Biochemist: The target is a homeodomain-like domain-containing protein from Clostridium.

Target sequence: MYKFEREKEKYKQEEIHFIYEVGSMVATKKKVEEICEECSISRRTYFYWKKRFKAEIKEVKRDEILEIKDSVISNIHEYVNSSNSKQREKGTDMFIKLYGSEGFKEELTDNTAKEELDVEAILRELGL

Starting minibinder sequence: SEEEDEEDEEEEEAEAEEEEMLRKLRAQRRRLQNALAAVEDDEDDEEDVRILRPLLRIVRAIIRQAQ

Structural biologist: Every structure and outcome here is a computed prediction of the interface, with no laboratory measurement behind it.

Biochemist: What does P54K do in the binder's second helix?

Structural biologist: Predicted affinity falls. Pro54 has no consistent contact with the target, whereas lysine forms a salt bridge with the target's Glu107. Replacing a helical proline and adding a charge pair both sound helpful, so the contacts don't explain the loss. We keep the starting design.

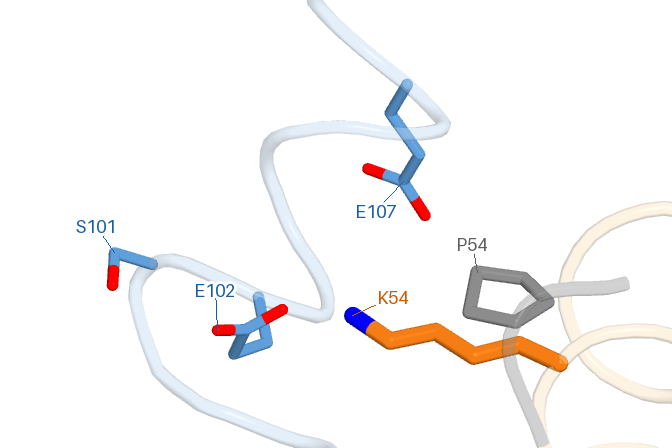
P54K near the target's Ser101, Glu102 and Glu107, with the old side chain gray, the new one orange and target residues blue. Here and below, any dashes link polar atoms that lie close in one sampled model; a bond that most other predictions lack is treated as absent in the text.

Biochemist: And I51Y, a turn earlier in that helix?

Structural biologist: It is predicted to bind far worse. Ile51 lies against the target's Ile65 and Lys69, but with tyrosine the binder can't be placed reliably. The larger ring may not fit between the helices, so isoleucine stays.

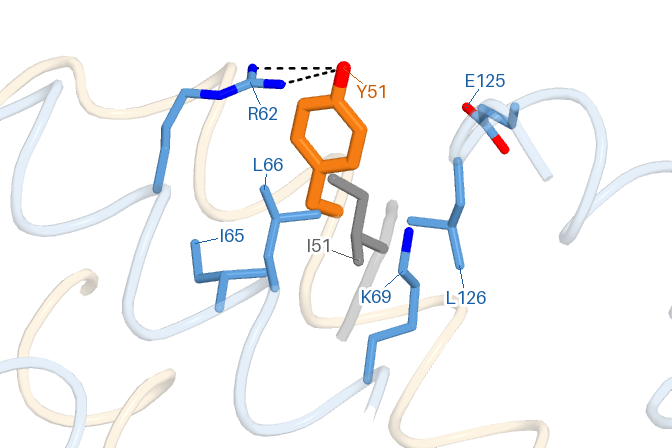
I51Y with the target's Arg62, Ile65, Leu66 and Lys69.

Biochemist: Next door, what happens with L52R?

Structural biologist: Predicted affinity falls sharply. Leu52 makes a hydrophobic contact with the target's Ile65, and the arginine mutant has no trustworthy binding arrangement. A charged group probably suits that nonpolar surface poorly. The starting design remains the best design so far.

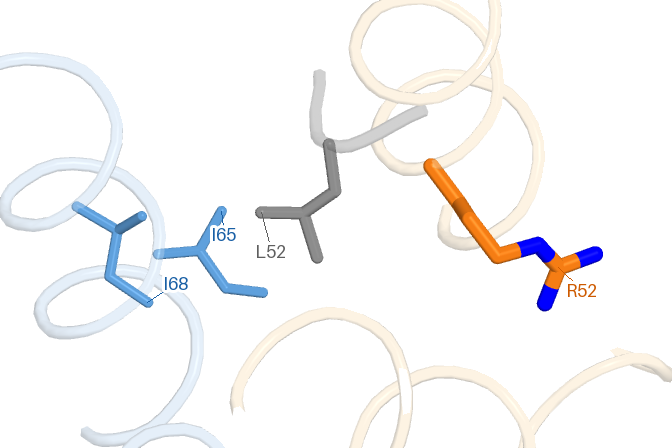
L52R laid onto the earlier design's pose, beside the target's Ile65 and Ile68.

Biochemist: How does Q28N fare in the first helix?

Structural biologist: It is predicted to boost binding greatly. Gln28 hydrogen-bonds to the backbone of the target's Ser71 and rests on Val72. Asparagine keeps the Val72 contact and hydrogen-bonds to both Ser71 and Asn75, so the shorter amide seems better placed for these polar neighbors. Farther along, the binder's Glu18 gains packing against the target's Tyr79 and Lys90, and its Met21 against Glu78. This becomes the best design so far.

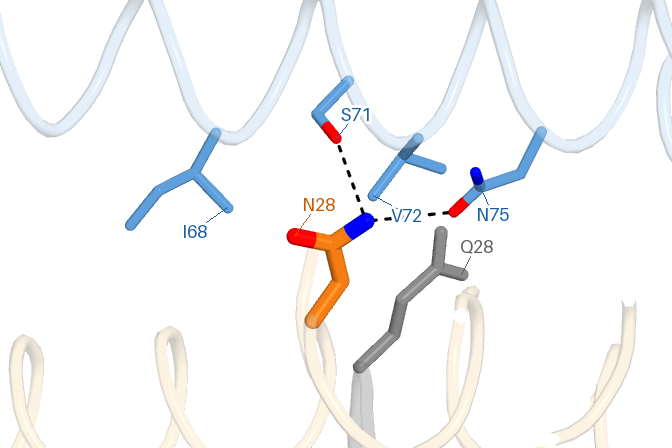
Q28N with the target's Ile68, Ser71, Val72 and Asn75.

Biochemist: With Asn28 in place, what about E18Y, earlier in the same helix?

Structural biologist: That mutant is predicted to bind worse. Glu18 sits against the target's Tyr79, Gln87 and Lys90, forming a salt bridge with the lysine. Tyrosine touches the same residues but cannot supply the charge, which may be what matters. Contacts elsewhere are both gained and lost. We keep glutamate.

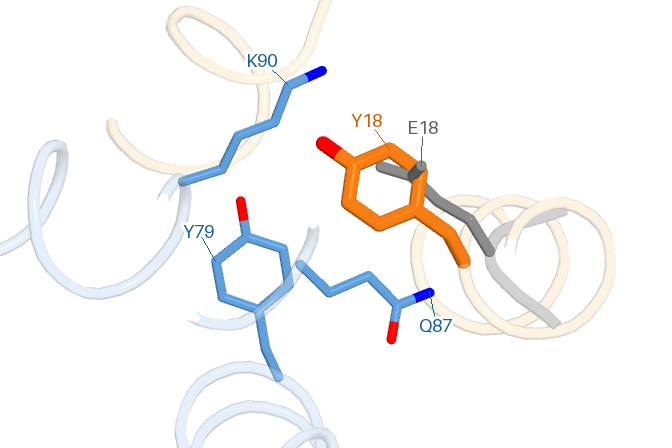
E18Y with the target's Tyr79, Gln87 and Lys90.

Biochemist: What comes of L32E/R57I, with a mutation in each helix?

Structural biologist: Predicted affinity falls steeply, and the pair is not kept. Beforehand, the binder's Leu32 contacts the target's Ile68 and its Arg57 contacts Glu106; afterward, the complex is too uncertain to interpret. Putting a carboxylate against isoleucine could hurt, as could removing a positive charge near glutamate, and this mutant cannot separate the two.

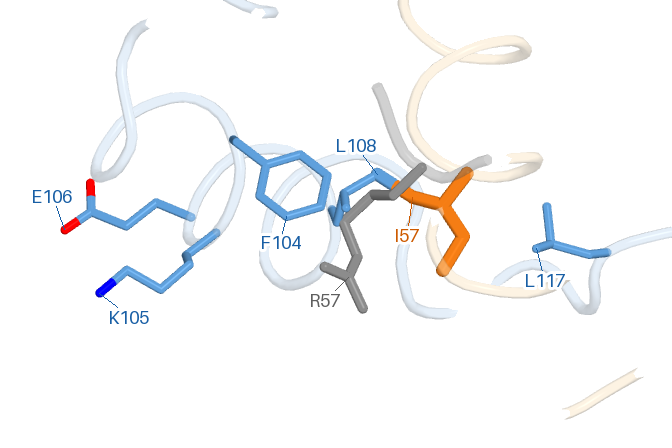
The R57I mutation of L32E/R57I, with the target's Phe104, Lys105 and Glu106.

Biochemist: What about A66N, near the binder's C-terminus?

Structural biologist: It is predicted to diminish binding. Ala66 nestles against the target's Tyr79, and its backbone hydrogen-bonds to Lys90. Asparagine only grazes Lys90, and the binder's Asn28 also loses its hydrogen bond to the target's Asn75. A larger side chain may disturb how the helices sit, so alanine stays.

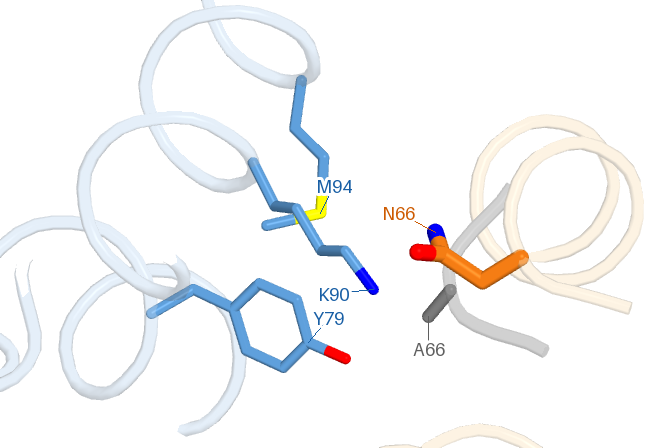
A66N with the target's Tyr79, Lys90 and Met94.

Biochemist: And D48E, near the start of the second helix?

Structural biologist: Predicted affinity rises. Asp48 forms a salt bridge with the target's Arg62 and touches Ile65. Glutamate retains both, packs against Arg62 and also pairs with the target's Lys58, probably because the extra methylene extends its reach. In the binder's loop, Asp44 and Asp45 gain contacts with the target's Lys58 and Lys61, respectively, although Asp42 loses its bridge to Lys61. Q28N/D48E is now the best design so far.

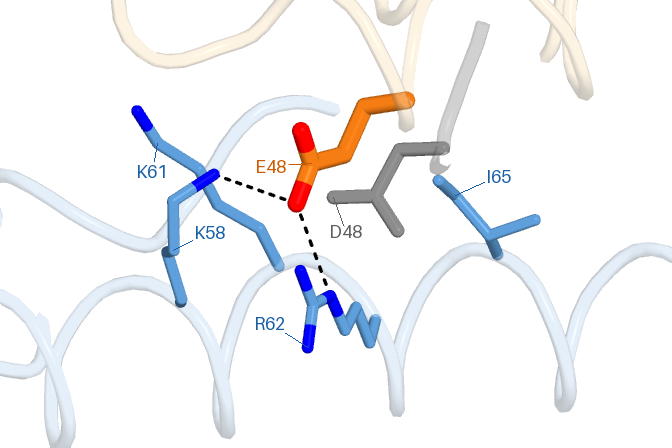
D48E with the target's Lys58, Lys61, Arg62 and Ile65.

Biochemist: Back in the first helix, what does E18R do?

Structural biologist: The mutant is predicted to bind worse. Glutamate's salt bridge to the target's Lys90 and its packing against Tyr79 and Gln87 give way to a glancing contact with Lys86, and the binder shifts on the target. Repulsion between arginine and those lysines is a plausible cause. Glu18 remains.

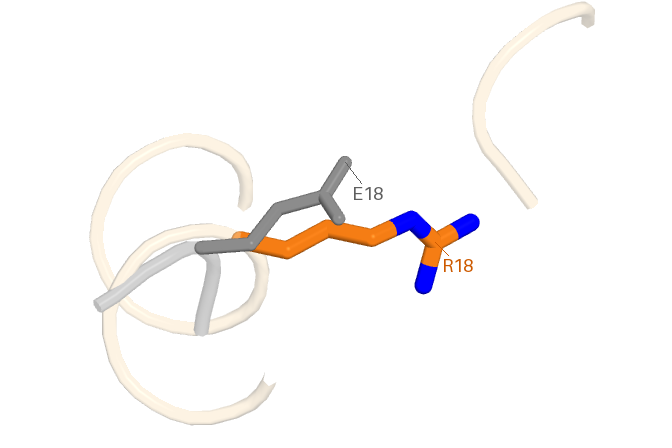
E18R with the old binder laid onto the new pose, and no target residue close enough to be drawn.

Biochemist: How about E47D, just after the binder's loop?

Structural biologist: Predicted affinity is essentially unchanged. Either acid forms a salt bridge with the target's Arg62, which suggests that length matters less here than at position 48. With nothing gained, we keep Glu47.

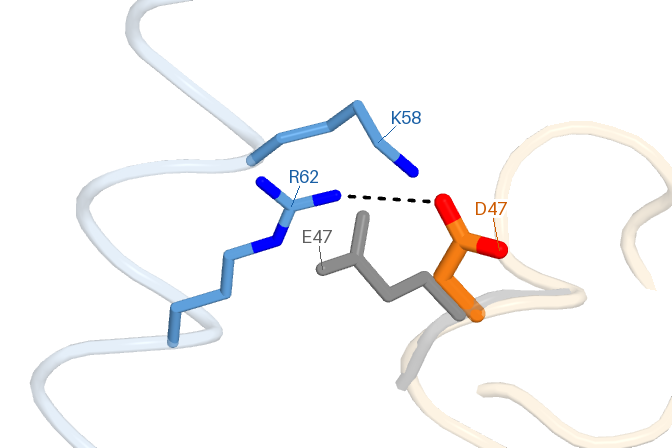
E47D with the old binder laid onto the new pose, beside the target's Lys58 and Arg62.

Biochemist: What happens at the far end of that helix with A66L?

Structural biologist: It is predicted to diminish binding greatly. Leucine reaches the target's Met94, but alanine's backbone hydrogen bond to Lys90 disappears. The binder's Glu18 and Met21 also lose their packing against the target's Gln87. Since both a polar and a nonpolar replacement do worse, size is the likely problem, and Ala66 stays.

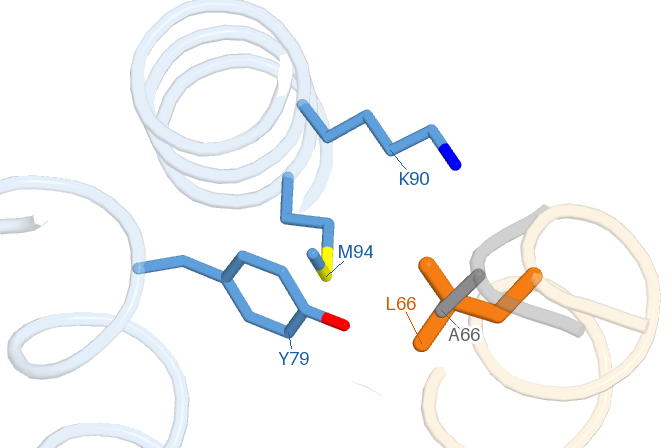
A66L with the target's Tyr79, Lys90 and Met94.

Biochemist: And I62L, one turn back?

Structural biologist: Predicted affinity falls. Ile62 rests on the target's Met94, and leucine touches Ile76 as well. However, the binder's Glu18 loses its packing against the target's Tyr79 and Lys90, while gaining a hydrogen bond to Gln87. Leucine's different branching may alter the fit of the neighboring helix, so we retain isoleucine.

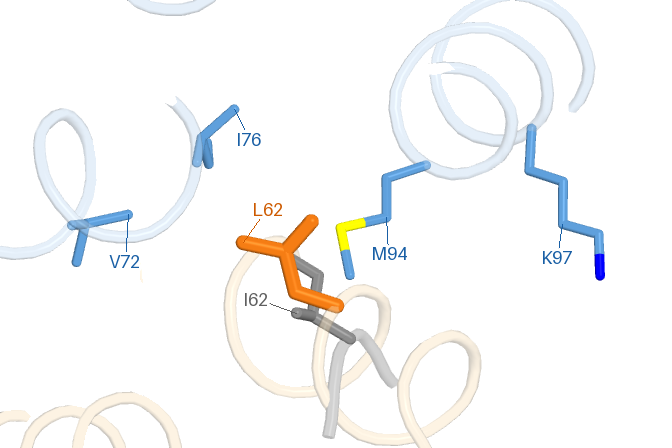
I62L with the target's Val72, Ile76, Met94 and Lys97.

Biochemist: What is the outcome for L52N, in the middle of the same helix?

Structural biologist: It is predicted to bind much worse. Leucine's contact with the target's Ile65 goes, and asparagine finds no lasting partner. The binder's Glu48 also loses its bridge to the target's Lys58. Together with the arginine mutant, this suggests that position 52 needs a hydrophobic side chain. Leucine stays.

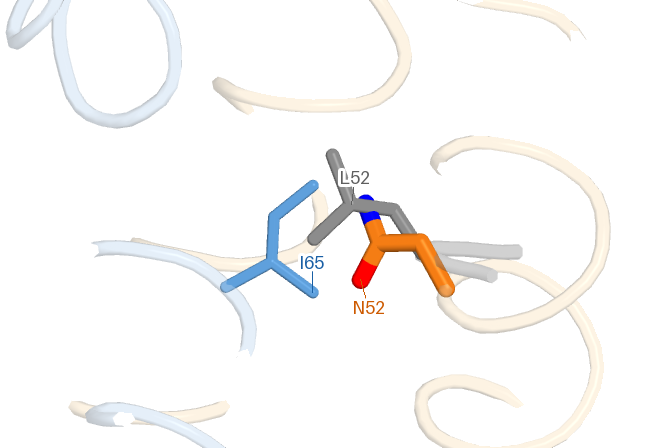
L52N beside the target's Ile65.

Biochemist: What about V39I/I62S, at the end of the first helix and late in the second?

Structural biologist: The pair is predicted to diminish binding. Val39 lies against the target's Met25, whereas isoleucine only brushes Lys61. Ser62 still touches the target's Met94 but offers less nonpolar surface than isoleucine, and the binder's Glu18 again loses packing against Tyr79 and Lys90. Either mutation could be responsible, and neither is carried forward.

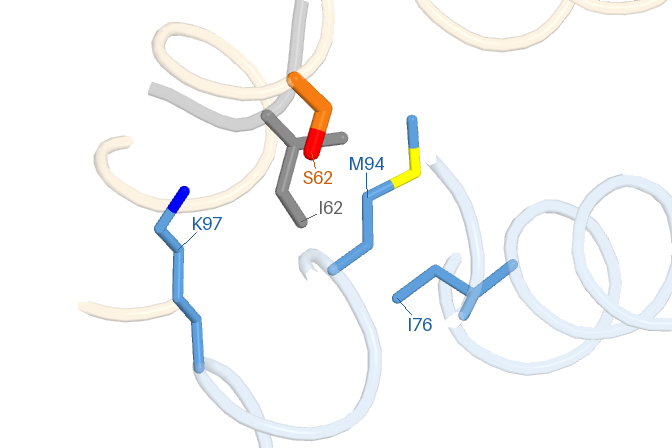
The I62S mutation of V39I/I62S, with the target's Ile76, Met94 and Lys97.

Biochemist: How does E18S compare with the best design so far?

Structural biologist: Predicted affinity falls. In place of glutamate's packing and salt bridge, serine makes only a backbone hydrogen bond with the target's Tyr79. The binder's Ala14 and Met21 lose contacts with the target's Gln87 too. Tyrosine, arginine and serine all give up the bridge to Lys90, pointing to negative charge as the useful feature. We keep Glu18.

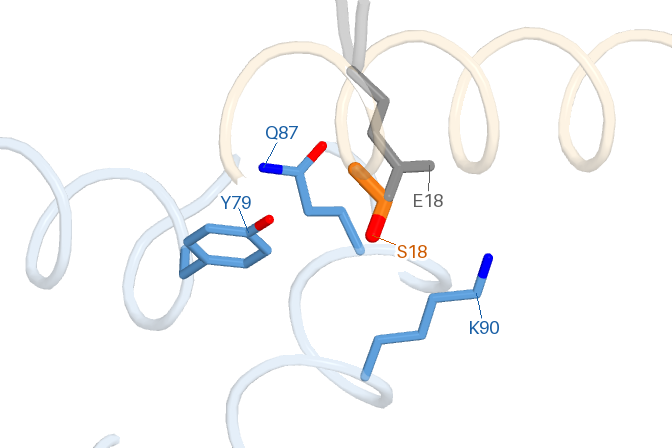
E18S with the target's Tyr79, Gln87 and Lys90.

Biochemist: And A61G in the second helix?

Structural biologist: It is predicted to bind about as well. Alanine's methyl group touches the target's Lys97, and glycine hardly does. The binder's Leu25 and Ile51 gain contacts with the target's Met94 and Leu126, respectively. The methyl contact may matter little, or those gains may offset its loss. Ala61 stays.

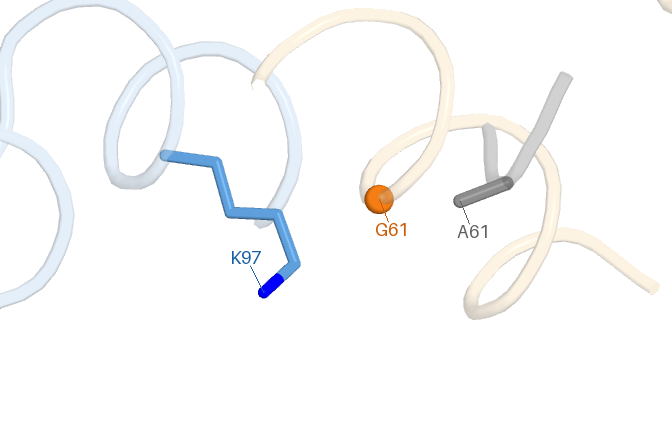
A61G beside the target's Lys97.

Biochemist: What does N34H/I58K do, with a mutation in each helix?

Structural biologist: Predicted affinity rises. Asn34 only skims the target's Met25, Val26 and Lys29, while histidine lies against Ala27, Thr28 and Lys29 and hydrogen-bonds to the Thr28 backbone. The binder's Ile58 contacts the target's Leu98 and Phe104. Lysine gives up Phe104 but still lies along Leu98 and hydrogen-bonds to its backbone. Both new side chains combine packing with a polar contact, which may explain the gain, though neither can be credited alone. The pair joins the best design so far.

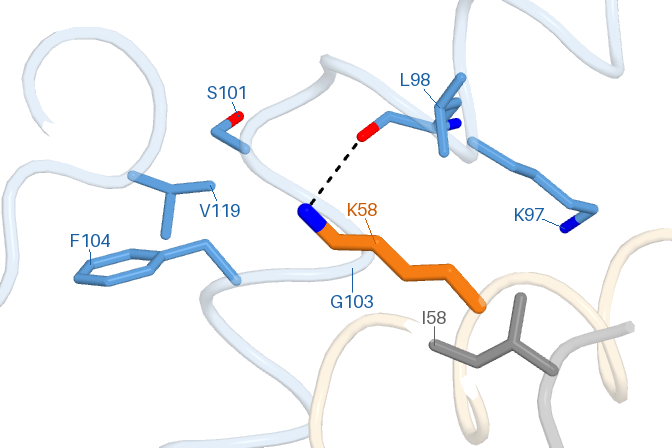
The I58K mutation of N34H/I58K, with the target's Lys97, Leu98, Ser101 and Phe104.

Biochemist: On that design, what about E48R, early in the second helix?

Structural biologist: It is predicted to bind far worse. Glu48 forms salt bridges with the target's Lys58 and Arg62 and touches Ile65; arginine merely rests against Lys61. The binder's Asp44 also loses its bridge to the target's Lys54. This basic patch probably repels a positive charge, so glutamate stays.

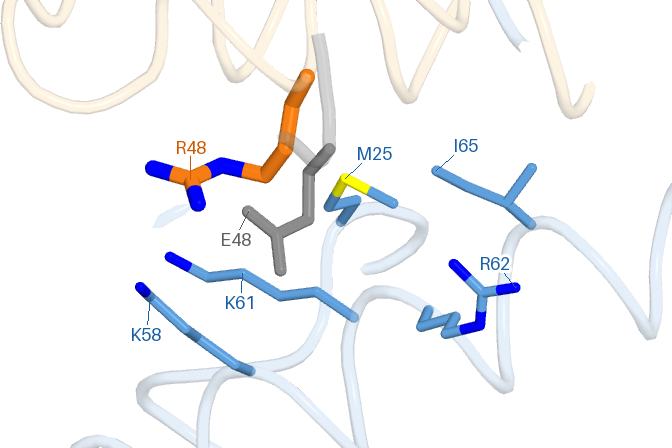
E48R with the target's Lys58, Lys61, Arg62 and Ile65.

Biochemist: Which design comes out best overall?

Structural biologist: The one carrying Q28N/N34H/D48E/I58K. Its interface is modelled with confidence, and it is predicted to bind far better than the starting design.

Final sequence: SEEEDEEDEEEEEAEAEEEEMLRKLRANRRRLQHALAAVEDDEDDEEEVRILRPLLRKVRAIIRQAQ

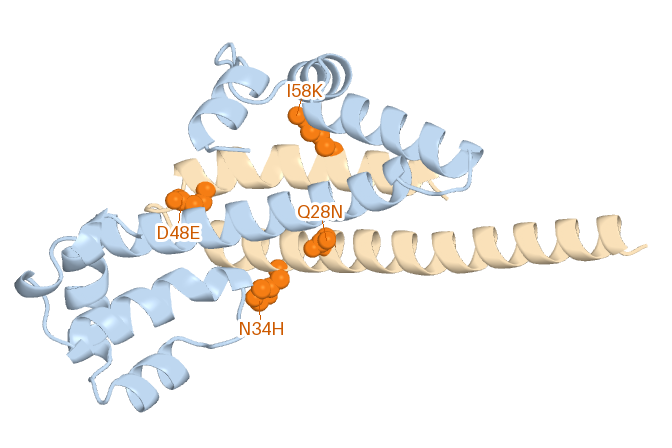
The whole final complex, with the target pale blue, the binder pale orange and side chains that differ from the start shown as orange spheres.

Biochemist: So what does this target want from a binder?

Structural biologist: The predictions favor acids facing its basic patches. The binder's Glu18 pairs with the target's Lys90, and its Glu48 with Lys58 and Arg62. Position 48 does better with glutamate than aspartate, whereas position 47 accepts either. The binder's loop aspartates, Asp42, Asp44 and Asp45, add bridges to the target's Lys50, Lys54 and Lys61.

Between those patches, the predictions favor aliphatic packing, with the binder's Leu52 against the target's Ile65, Leu32 against Ile68 and Ile62 against Met94. Position 28 does best with a short amide that can hydrogen-bond to the target's Ser71 and Asn75. His34 and Lys58 in the binder are favored as a pair, each reaching target backbone.

The predictions argue against losing the acid at binder position 18, reversing the charge at 48, making 52 polar or charged, or putting tyrosine at 51. They also favor keeping position 66 as small as alanine, and isoleucine over leucine at 62. An extra contact alone is no reason to keep a mutation, since Lys54 and Leu62 in the binder each add one while predicted affinity falls.